A nanobody against a peptidase C39 domain

The surface our nanobody covers is made mostly of loops, with aromatic side chains set among charged ones. It belongs to a peptidase C39 domain-containing protein from Paracoccus tegillarcae. All structures and outcomes here are model predictions, and experiments could show something different.

Target sequence: MRKMRHIYQGGEDGCGAASVAMLADIELAEAREIIDGGWRNCGKAGLQKALEKKGISLEIFLSHKFVKLKRPEKLAAVRAAGCDLLLKVKGKDGNIGHWMVWDSKRGRLLDPYSKKAKEPCFDIDDADRAYKVTGGQ

Starting nanobody: QVQLAESGGGLVQPGGSLRLSCSASGGTFIIEKMGWYRQAPGKQRELVASIVEFRGSYTNYADSVKGRFTISRDNVEKRVYLEMNNLKPEDTAVYYCNALYDGDRYWGQGTQVTVSS

Co-folded model of the target and the binder:
């Protein structure tokens, strides 16, 4: 099975497209093109449709229970999920939130806001929603 | 390159308060993440608090300091602060400022905090 490549978002508003690129194993430029309605400030629905073009499906993980988990339990849950996850950080004060990825093969958070895979800026505890990633070849 | 300088440490009695400050110099744009770590004698360095700047501030705290410590940041002056209240002897440590800038991690020299009767 392929190893997920870390992809830096390249500035503001690119975290969704970078997350699609990582999950679908495509170049950032292609991820930006397949997001209908523009890749900047893209919500879950837009990312889901883009991923579906690559045969990848999203399914809510633990629903409303995910945000209520304390950090040790969140980590345990994501490790036990057995698949990659798309993670959402809720925006503050009317601002757009942030998208990032759980790389199940390596057991680590990949945060497009950081240039380095091993140095995420956000923490798993910042995420309020998670989606299981299935499909894709 | 970014250089970090801490200040505000010292000796305080249990129940007291201190405010740590860290100034960042070098670089010309936003530092993605700043934080405070601490290291007590014979122990590993541990995260105390962090703050991420991304269209608003996202903070995280070690369980042992939640409700007592507050991290904040001044992006114009490139400073990060740690307001420490209700200090306990187990908070005694060298406190280090840390920054994640352009993918690289930077550390300050540390400032001693001692909580003792």
């Amino acid at each position: 099975m392929r190893k997920m490549r870390h992809i830096y978002q390249g500035g503001e508003d690119g975290c969704g497209a970078a997350s699609v690129a990582m999950l679908a194993d495509i170049e950032l430029a292609e991820a930006r093109e397949i997001i209908d309605g523009g890749w900047r400030n893209c919500g879950k629905a837009g990312l889901q449709k883009a991923l579906e073009k690559k045969g990848i499906s999203l399914e809510i993980f633990l629903s409303h229970k995910f945000v209520k988990l304390k950090r040790p339990e969140k980590l345990a849950a994501v490790r036990a999920a057995g698949c990659d996850l798309l993670l959402k950080v809720k925006g503050k004060d009317g601002n757009i939130g942030h998208w990032m990825v759980w790389d199940s093969k390596r057991g680590r958070l990949l945060d497009p806001y950081s240039k380095k895979a091993k140095e995420p800026c956000f923490d798993i505890d910042d995420a309020d929603r998670a989606y299981k990633v299935t499909g894709g070849q | 390159q970014v250089q970090l300088a801490e200040s505000g440490g010292g000796l305080v009695q249990p129940g007291g308060s201190l405010r740590l400050s860290c100034s960042a110099s070098g670089g010309t744009f936003i530092i993605e993440k700043m934080g405070w770590y601490r290291q007590a004698p014979g122990k590993q360095r541990e995260l105390v608090a962090s703050i991420v700047e991304f269209r608003g501030s996202y903070t995280n705290y070690a369980d042992s300091v939640k409700g007592r410590f507050t991290i904040s940041r001044d992006n114009v002056e490139k400073r990060v602060y740690l307001e420490m209240n209700n200090l306990k002897p187990e908070d005694t440590a060298v406190y280090y400022c840390n920054a994640l800038y352009d993918g690289d991690r930077y550390w300050g020299q540390g400032t001693q905090v001692t909580v003792s009767s």

Residues are numbered sequentially along each chain, without an antibody numbering scheme. Each round is compared with the working design, the best so far, which is initially the starting nanobody.

1. Would tryptophans in place of Gly103 and Asp104, in CDR3, strengthen the binder's grip? No, the predicted grip weakens. Where glycine only grazed the target, Trp103 lies against its Tyr113 through Lys116 and forms a backbone hydrogen bond to Lys116. But Trp104 merely rests on that lysine, where aspartate made a salt bridge, and the binder's Glu32 and Val52 lose packing. The added bulk apparently fails to repay these losses.

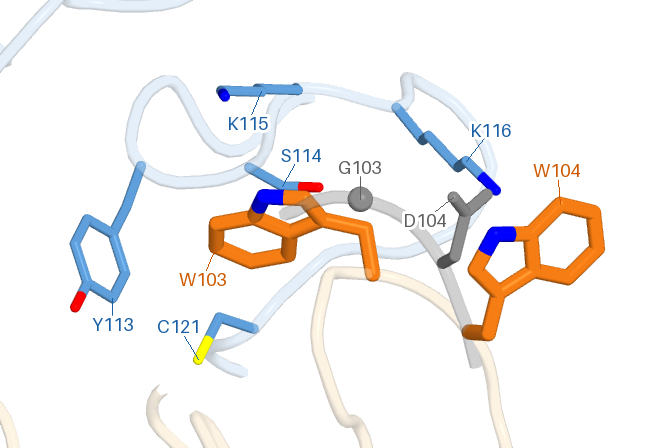
Tryptophans at 103 and 104 near target Tyr113, Lys115 and Lys116, with old side chains gray, new ones orange and target residues blue. Dashes in these pictures mark polar contacts in a single prediction; the discussion ignores those that don't recur across predictions.

2. Is binding preserved with threonine in place of Val52 and methionine in place of Glu53, in CDR2? No, predicted binding falls sharply. Valine nestles against the target's Tyr113, Cys121 and Phe122, while Glu53 hydrogen-bonds to Tyr113 through its backbone. The variant has no reliable placement on the target. Threonine's hydroxyl may suit this greasy patch poorly, but we cannot separate the substitutions.

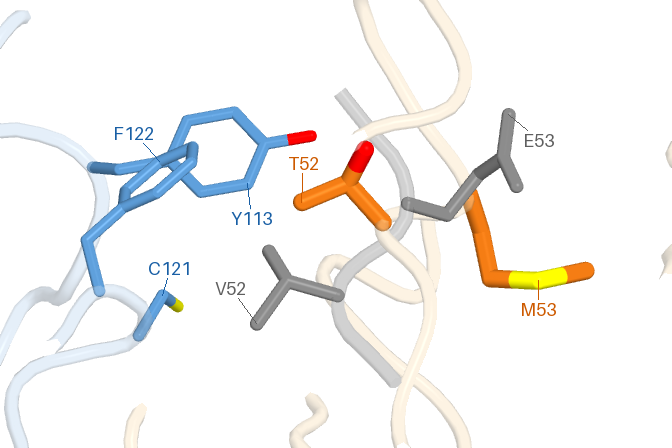
Thr52 and Met53 with target Tyr113, Cys121 and Phe122.

3. With isoleucine in place of Val52 and arginine in place of Tyr58, how well does the nanobody bind? Probably far less well. Tyr58, also in CDR2, lies against the target's Val89, Lys92 and Phe122 and hydrogen-bonds to the backbone of Lys90. A flexible, charged arginine seems a poor stand-in for that ring, though isoleucine may contribute, and the variant's position is too uncertain to read contacts.

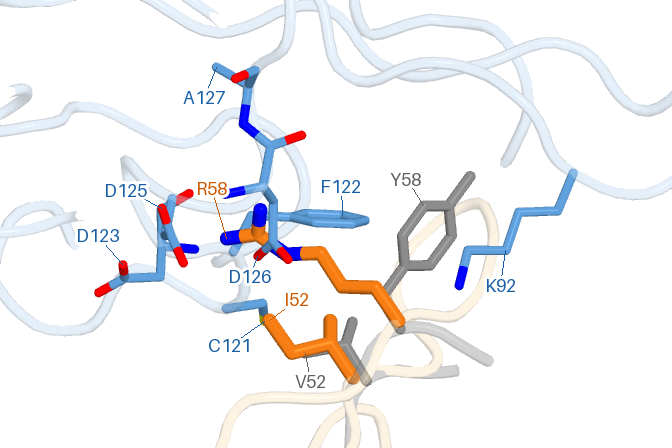
Arg58 and Ile52, laid onto the earlier design's pose, near target Lys92, Cys121 and Phe122.

4. Is the interaction likely to be reinforced by leucine in place of Tyr58? No, it is likely to be badly undermined, and no dependable binding arrangement emerges. Leucine is hydrophobic but has neither tyrosine's flat face nor its hydroxyl. Since it is the only substitution, we can infer that greasiness alone is insufficient here.

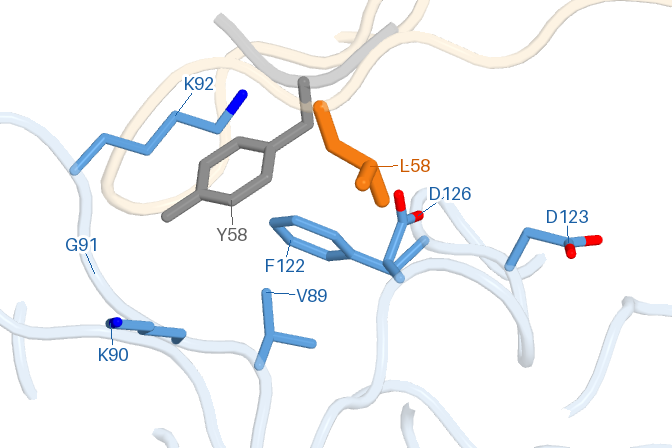
Leu58, laid onto the earlier design's pose, near target Val89, Lys90, Lys92 and Phe122.

5. Suppose we put tyrosine in place of Phe54, in CDR2, and glutamine in place of Asp102, in CDR3. Is binding predicted to drop? No, it is predicted to rise. Tyr54 keeps phenylalanine's packing on the target's His98, Tyr113 and Phe122, and adds hydrogen bonds to Gln9 and His98. Gln102 stays against the target's Lys115, exchanging a salt bridge for a hydrogen bond. Either could be responsible, and both enter the working design.

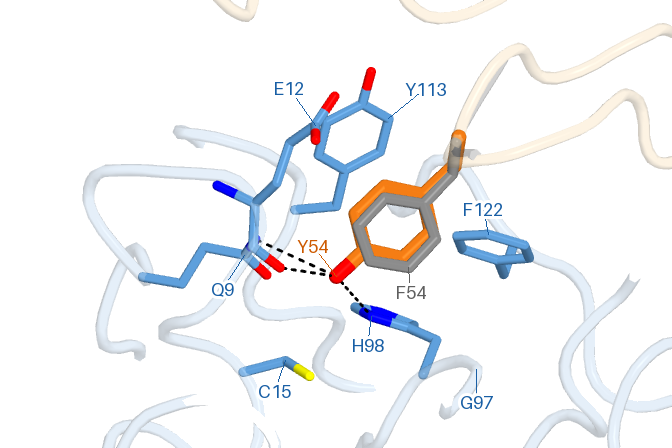
Tyr54 among target Gln9, His98, Tyr113 and Phe122.

6. If aspartate went in place of Gln102, would the complex be more or less stable? Less stable, by prediction. The salt bridge to the target's Lys115 returns in place of the hydrogen bond, yet this isolated substitution favors glutamine, which we keep. Perhaps the charge pair does not repay the cost of stripping water from aspartate.

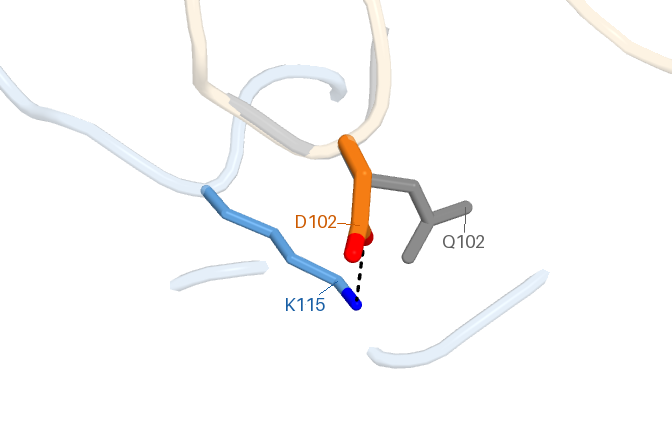
Asp102 beside target Lys115.

7. Would aspartate in place of Glu32, in CDR1, tighten the grip? No, the modelled grip loosens. Glutamate rests on the target's Tyr113 and Cys121; the shorter aspartate keeps Tyr113, even hydrogen-bonding to it, but loses Cys121. The binder's Lys33 and Arg55 gain contacts, while Val52 and Glu53 lose theirs with Tyr113, and Tyr54 loses its hydrogen bond to His98. Glutamate's length may help keep CDR2 seated.

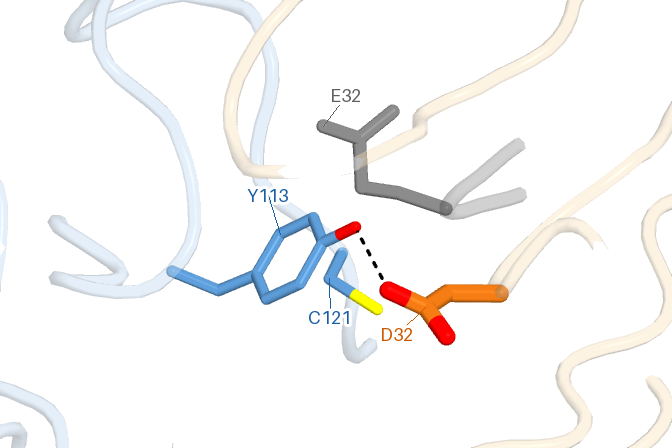
Asp32 with target Tyr113 and Cys121.

8. Does binding survive threonine in place of Val52 and histidine in place of Tyr58? It is predicted to be greatly reduced. Thr52 retains only Phe122 of valine's target partners. His58 still touches the target's Lys92 and Phe122 but gives up Val89 and the hydrogen bond to Lys90. The binder's Glu53 and Tyr54 also lose hydrogen bonds, despite gains elsewhere. Together, these more polar residues seem to cover the hydrophobic surface poorly.

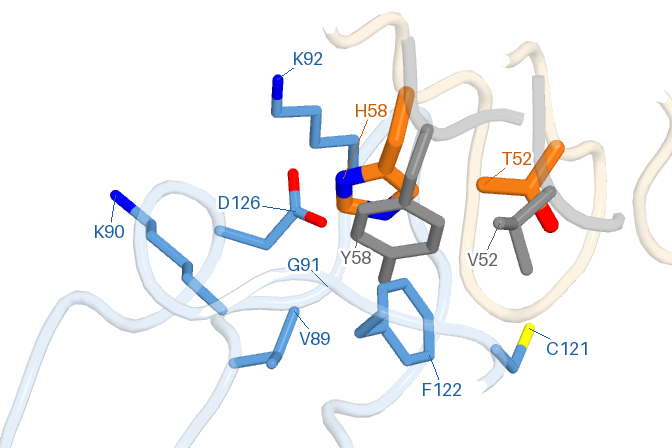
His58 and Thr52 near target Val89, Lys90, Lys92, Cys121 and Phe122.

9. After putting isoleucine in place of Tyr54 and leucine in place of Tyr58, how good is binding? Probably much poorer, with no convincing fit to the target. Both rings that met the target's Phe122 are gone, along with their hydroxyls. Leu58 was already damaging alone, so this says little about Ile54.

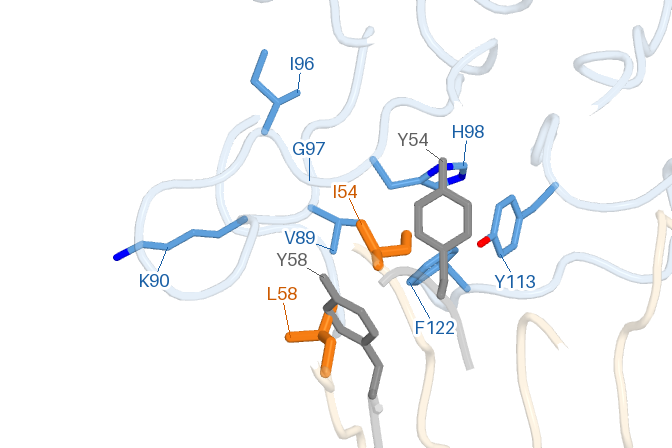
Ile54 and Leu58 near target Val89, His98, Tyr113 and Phe122.

10. Is leucine in place of Tyr54 likely to reinforce the interaction? No, it probably undermines it severely. Leucine still touches the target's Tyr113 and Phe122, but loses the packing on His98 and the hydrogen bonds to Gln9 and His98. Neighboring contacts shift too, with the binder's Val52 and Glu53 letting go of Tyr113. A broad ring appears necessary to span this aromatic cluster.

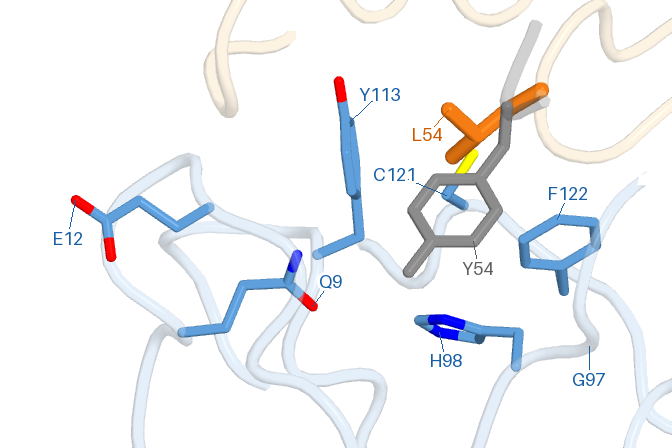
Leu54 near target Gln9, His98, Tyr113 and Phe122.

11. Assume isoleucine in place of Val52 and phenylalanine in place of Tyr54. Does predicted binding drop? Yes, it drops. Both keep their predecessors' packing partners, and the binder's Arg105 gains packing on the target's Glu119, but the hydrogen bonds to Gln9 and His98 vanish. The missing hydroxyl is a plausible cause, as is crowding by isoleucine.

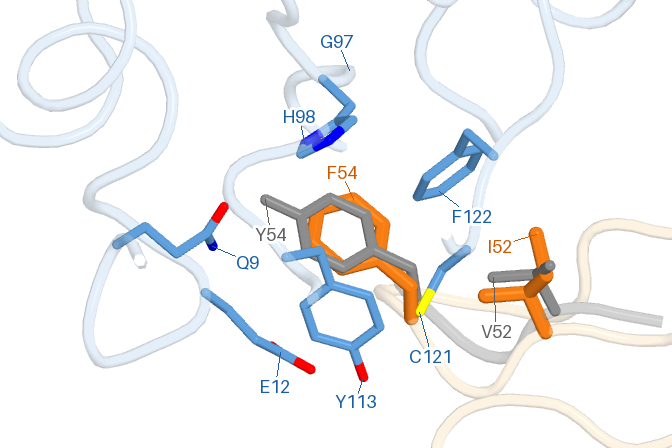
Phe54 and Ile52 near target Gln9, His98, Tyr113 and Cys121.

12. With serine in place of Phe29, in CDR1, would the complex gain or lose stability? It is predicted to gain. Neither residue makes lasting contact with the target, so the contacts offer no explanation, although a change in the loop's preferred shape is conceivable. Ser29 joins the working design.

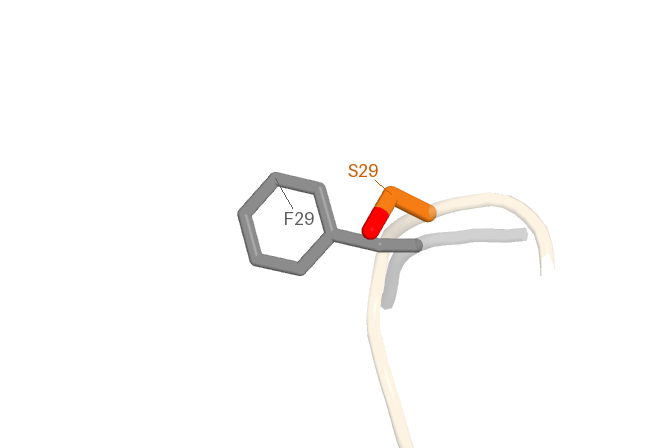
Ser29, with no target residue close enough to be drawn.

13. Would aspartates in place of Glu53 and Arg105 strengthen the hold? No, the predicted hold is far weaker. Asp53 keeps the backbone hydrogen bond to the target's Tyr113. In CDR3, however, arginine's salt bridge to the target's Glu119 gives way to neighboring negative charges, and the binder's Lys33 loses its hydrogen bond to the backbone of Cys121. Repulsion is the natural suspect, though it is not isolated.

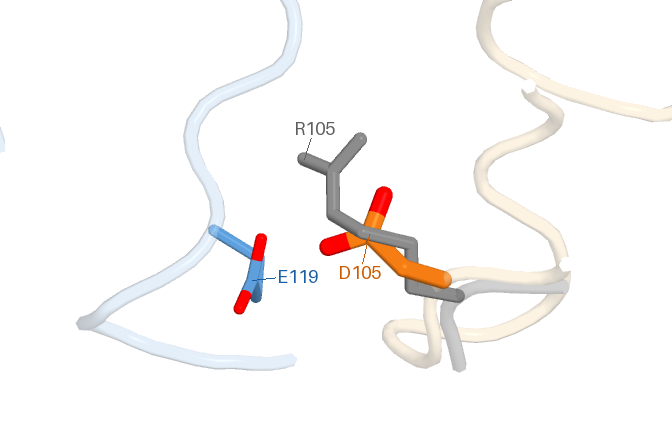
Asp105 beside target Glu119.

14. Now that Ser29 is present, is binding preserved with isoleucine in place of Val52 and phenylalanine in place of Tyr54? No, predicted binding is again reduced. Both keep the same packing partners, but the hydrogen bond to the target's His98 disappears; the working design already lacks the one to Gln9. We still cannot divide the loss between the substitutions.

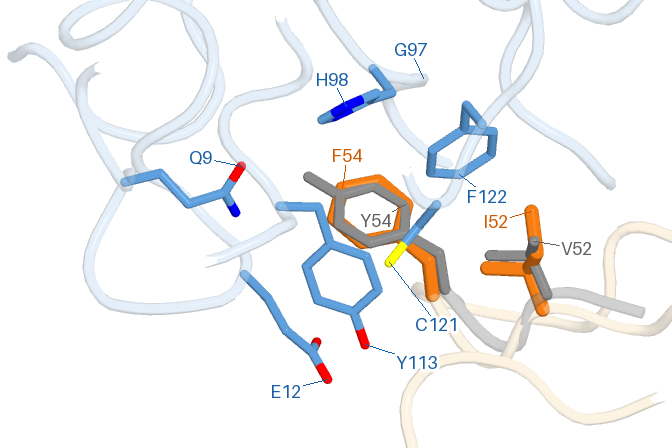
Phe54 and Ile52 near target His98, Tyr113, Cys121 and Phe122.

15. How well does the nanobody bind with alanine in place of Val52 and proline in place of Leu100? Probably far less well, and its placement becomes uncertain. Valine and leucine both touch the target's Cys121, with Leu100, in CDR3, also resting on Glu119. Alanine may leave a gap and proline may distort the loop; either could account for the loss.

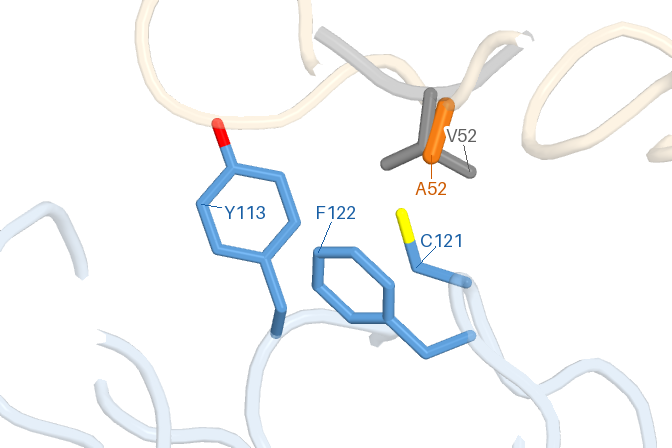
Ala52 with target Tyr113, Cys121 and Phe122.

16. Is arginine in place of Ile30, in CDR1, likely to reinforce the interaction? No, it likely leaves it about as it is. Isoleucine only brushes the target's Tyr113, whereas arginine hydrogen-bonds to it, and the binder's Tyr54 gains a hydrogen bond to the backbone of Glu12. These may do little more than replace bonds to water. The working design keeps Ile30.

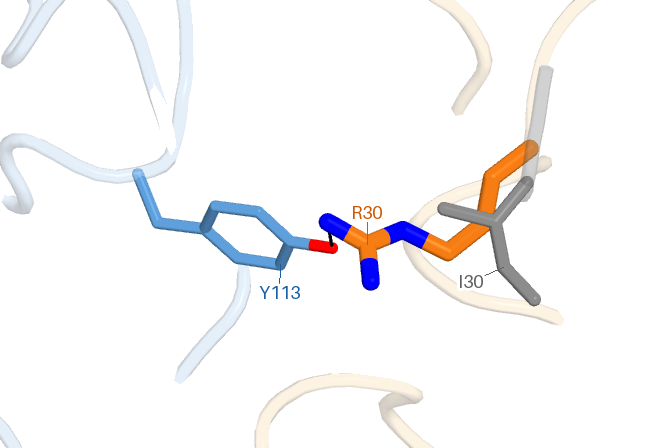
Arg30 beside target Tyr113.

The best design overall carries Ser29, Tyr54 and Gln102. It is predicted to bind far better than the starting nanobody, with moderate confidence in the modelled interface.

Final nanobody: QVQLAESGGGLVQPGGSLRLSCSASGGTSIIEKMGWYRQAPGKQRELVASIVEYRGSYTNYADSVKGRFTISRDNVEKRVYLEMNNLKPEDTAVYYCNALYQGDRYWGQGTQVTVSS

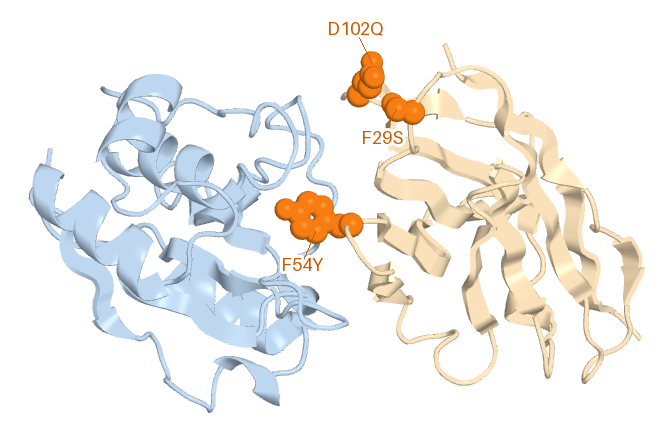
The final complex, with the target pale blue, the binder pale orange and side chains that differ from the start as orange spheres.

So what does this target want? The predictions favor aromatic rings at binder positions 54 and 58, around the target's Phe122, with tyrosines that also hydrogen-bond to His98 and the Lys90 backbone. Leucine at either position is costly. They favor small, hydrophobic Val52 and neighboring Leu100 against the target's Cys121, although these were only ever changed alongside other residues. Single substitutions support glutamate over aspartate at 32, glutamine over aspartate at 102, and serine over phenylalanine at 29.

Around this core, the favored design pairs the binder's Arg55, Asp104 and Arg105 with the target's Asp13, Lys116 and Glu119, respectively. The predictions counsel against a negative charge facing Glu119, against tryptophans at 103 and 104 together, and against assuming that an extra hydrogen bond or salt bridge must improve binding.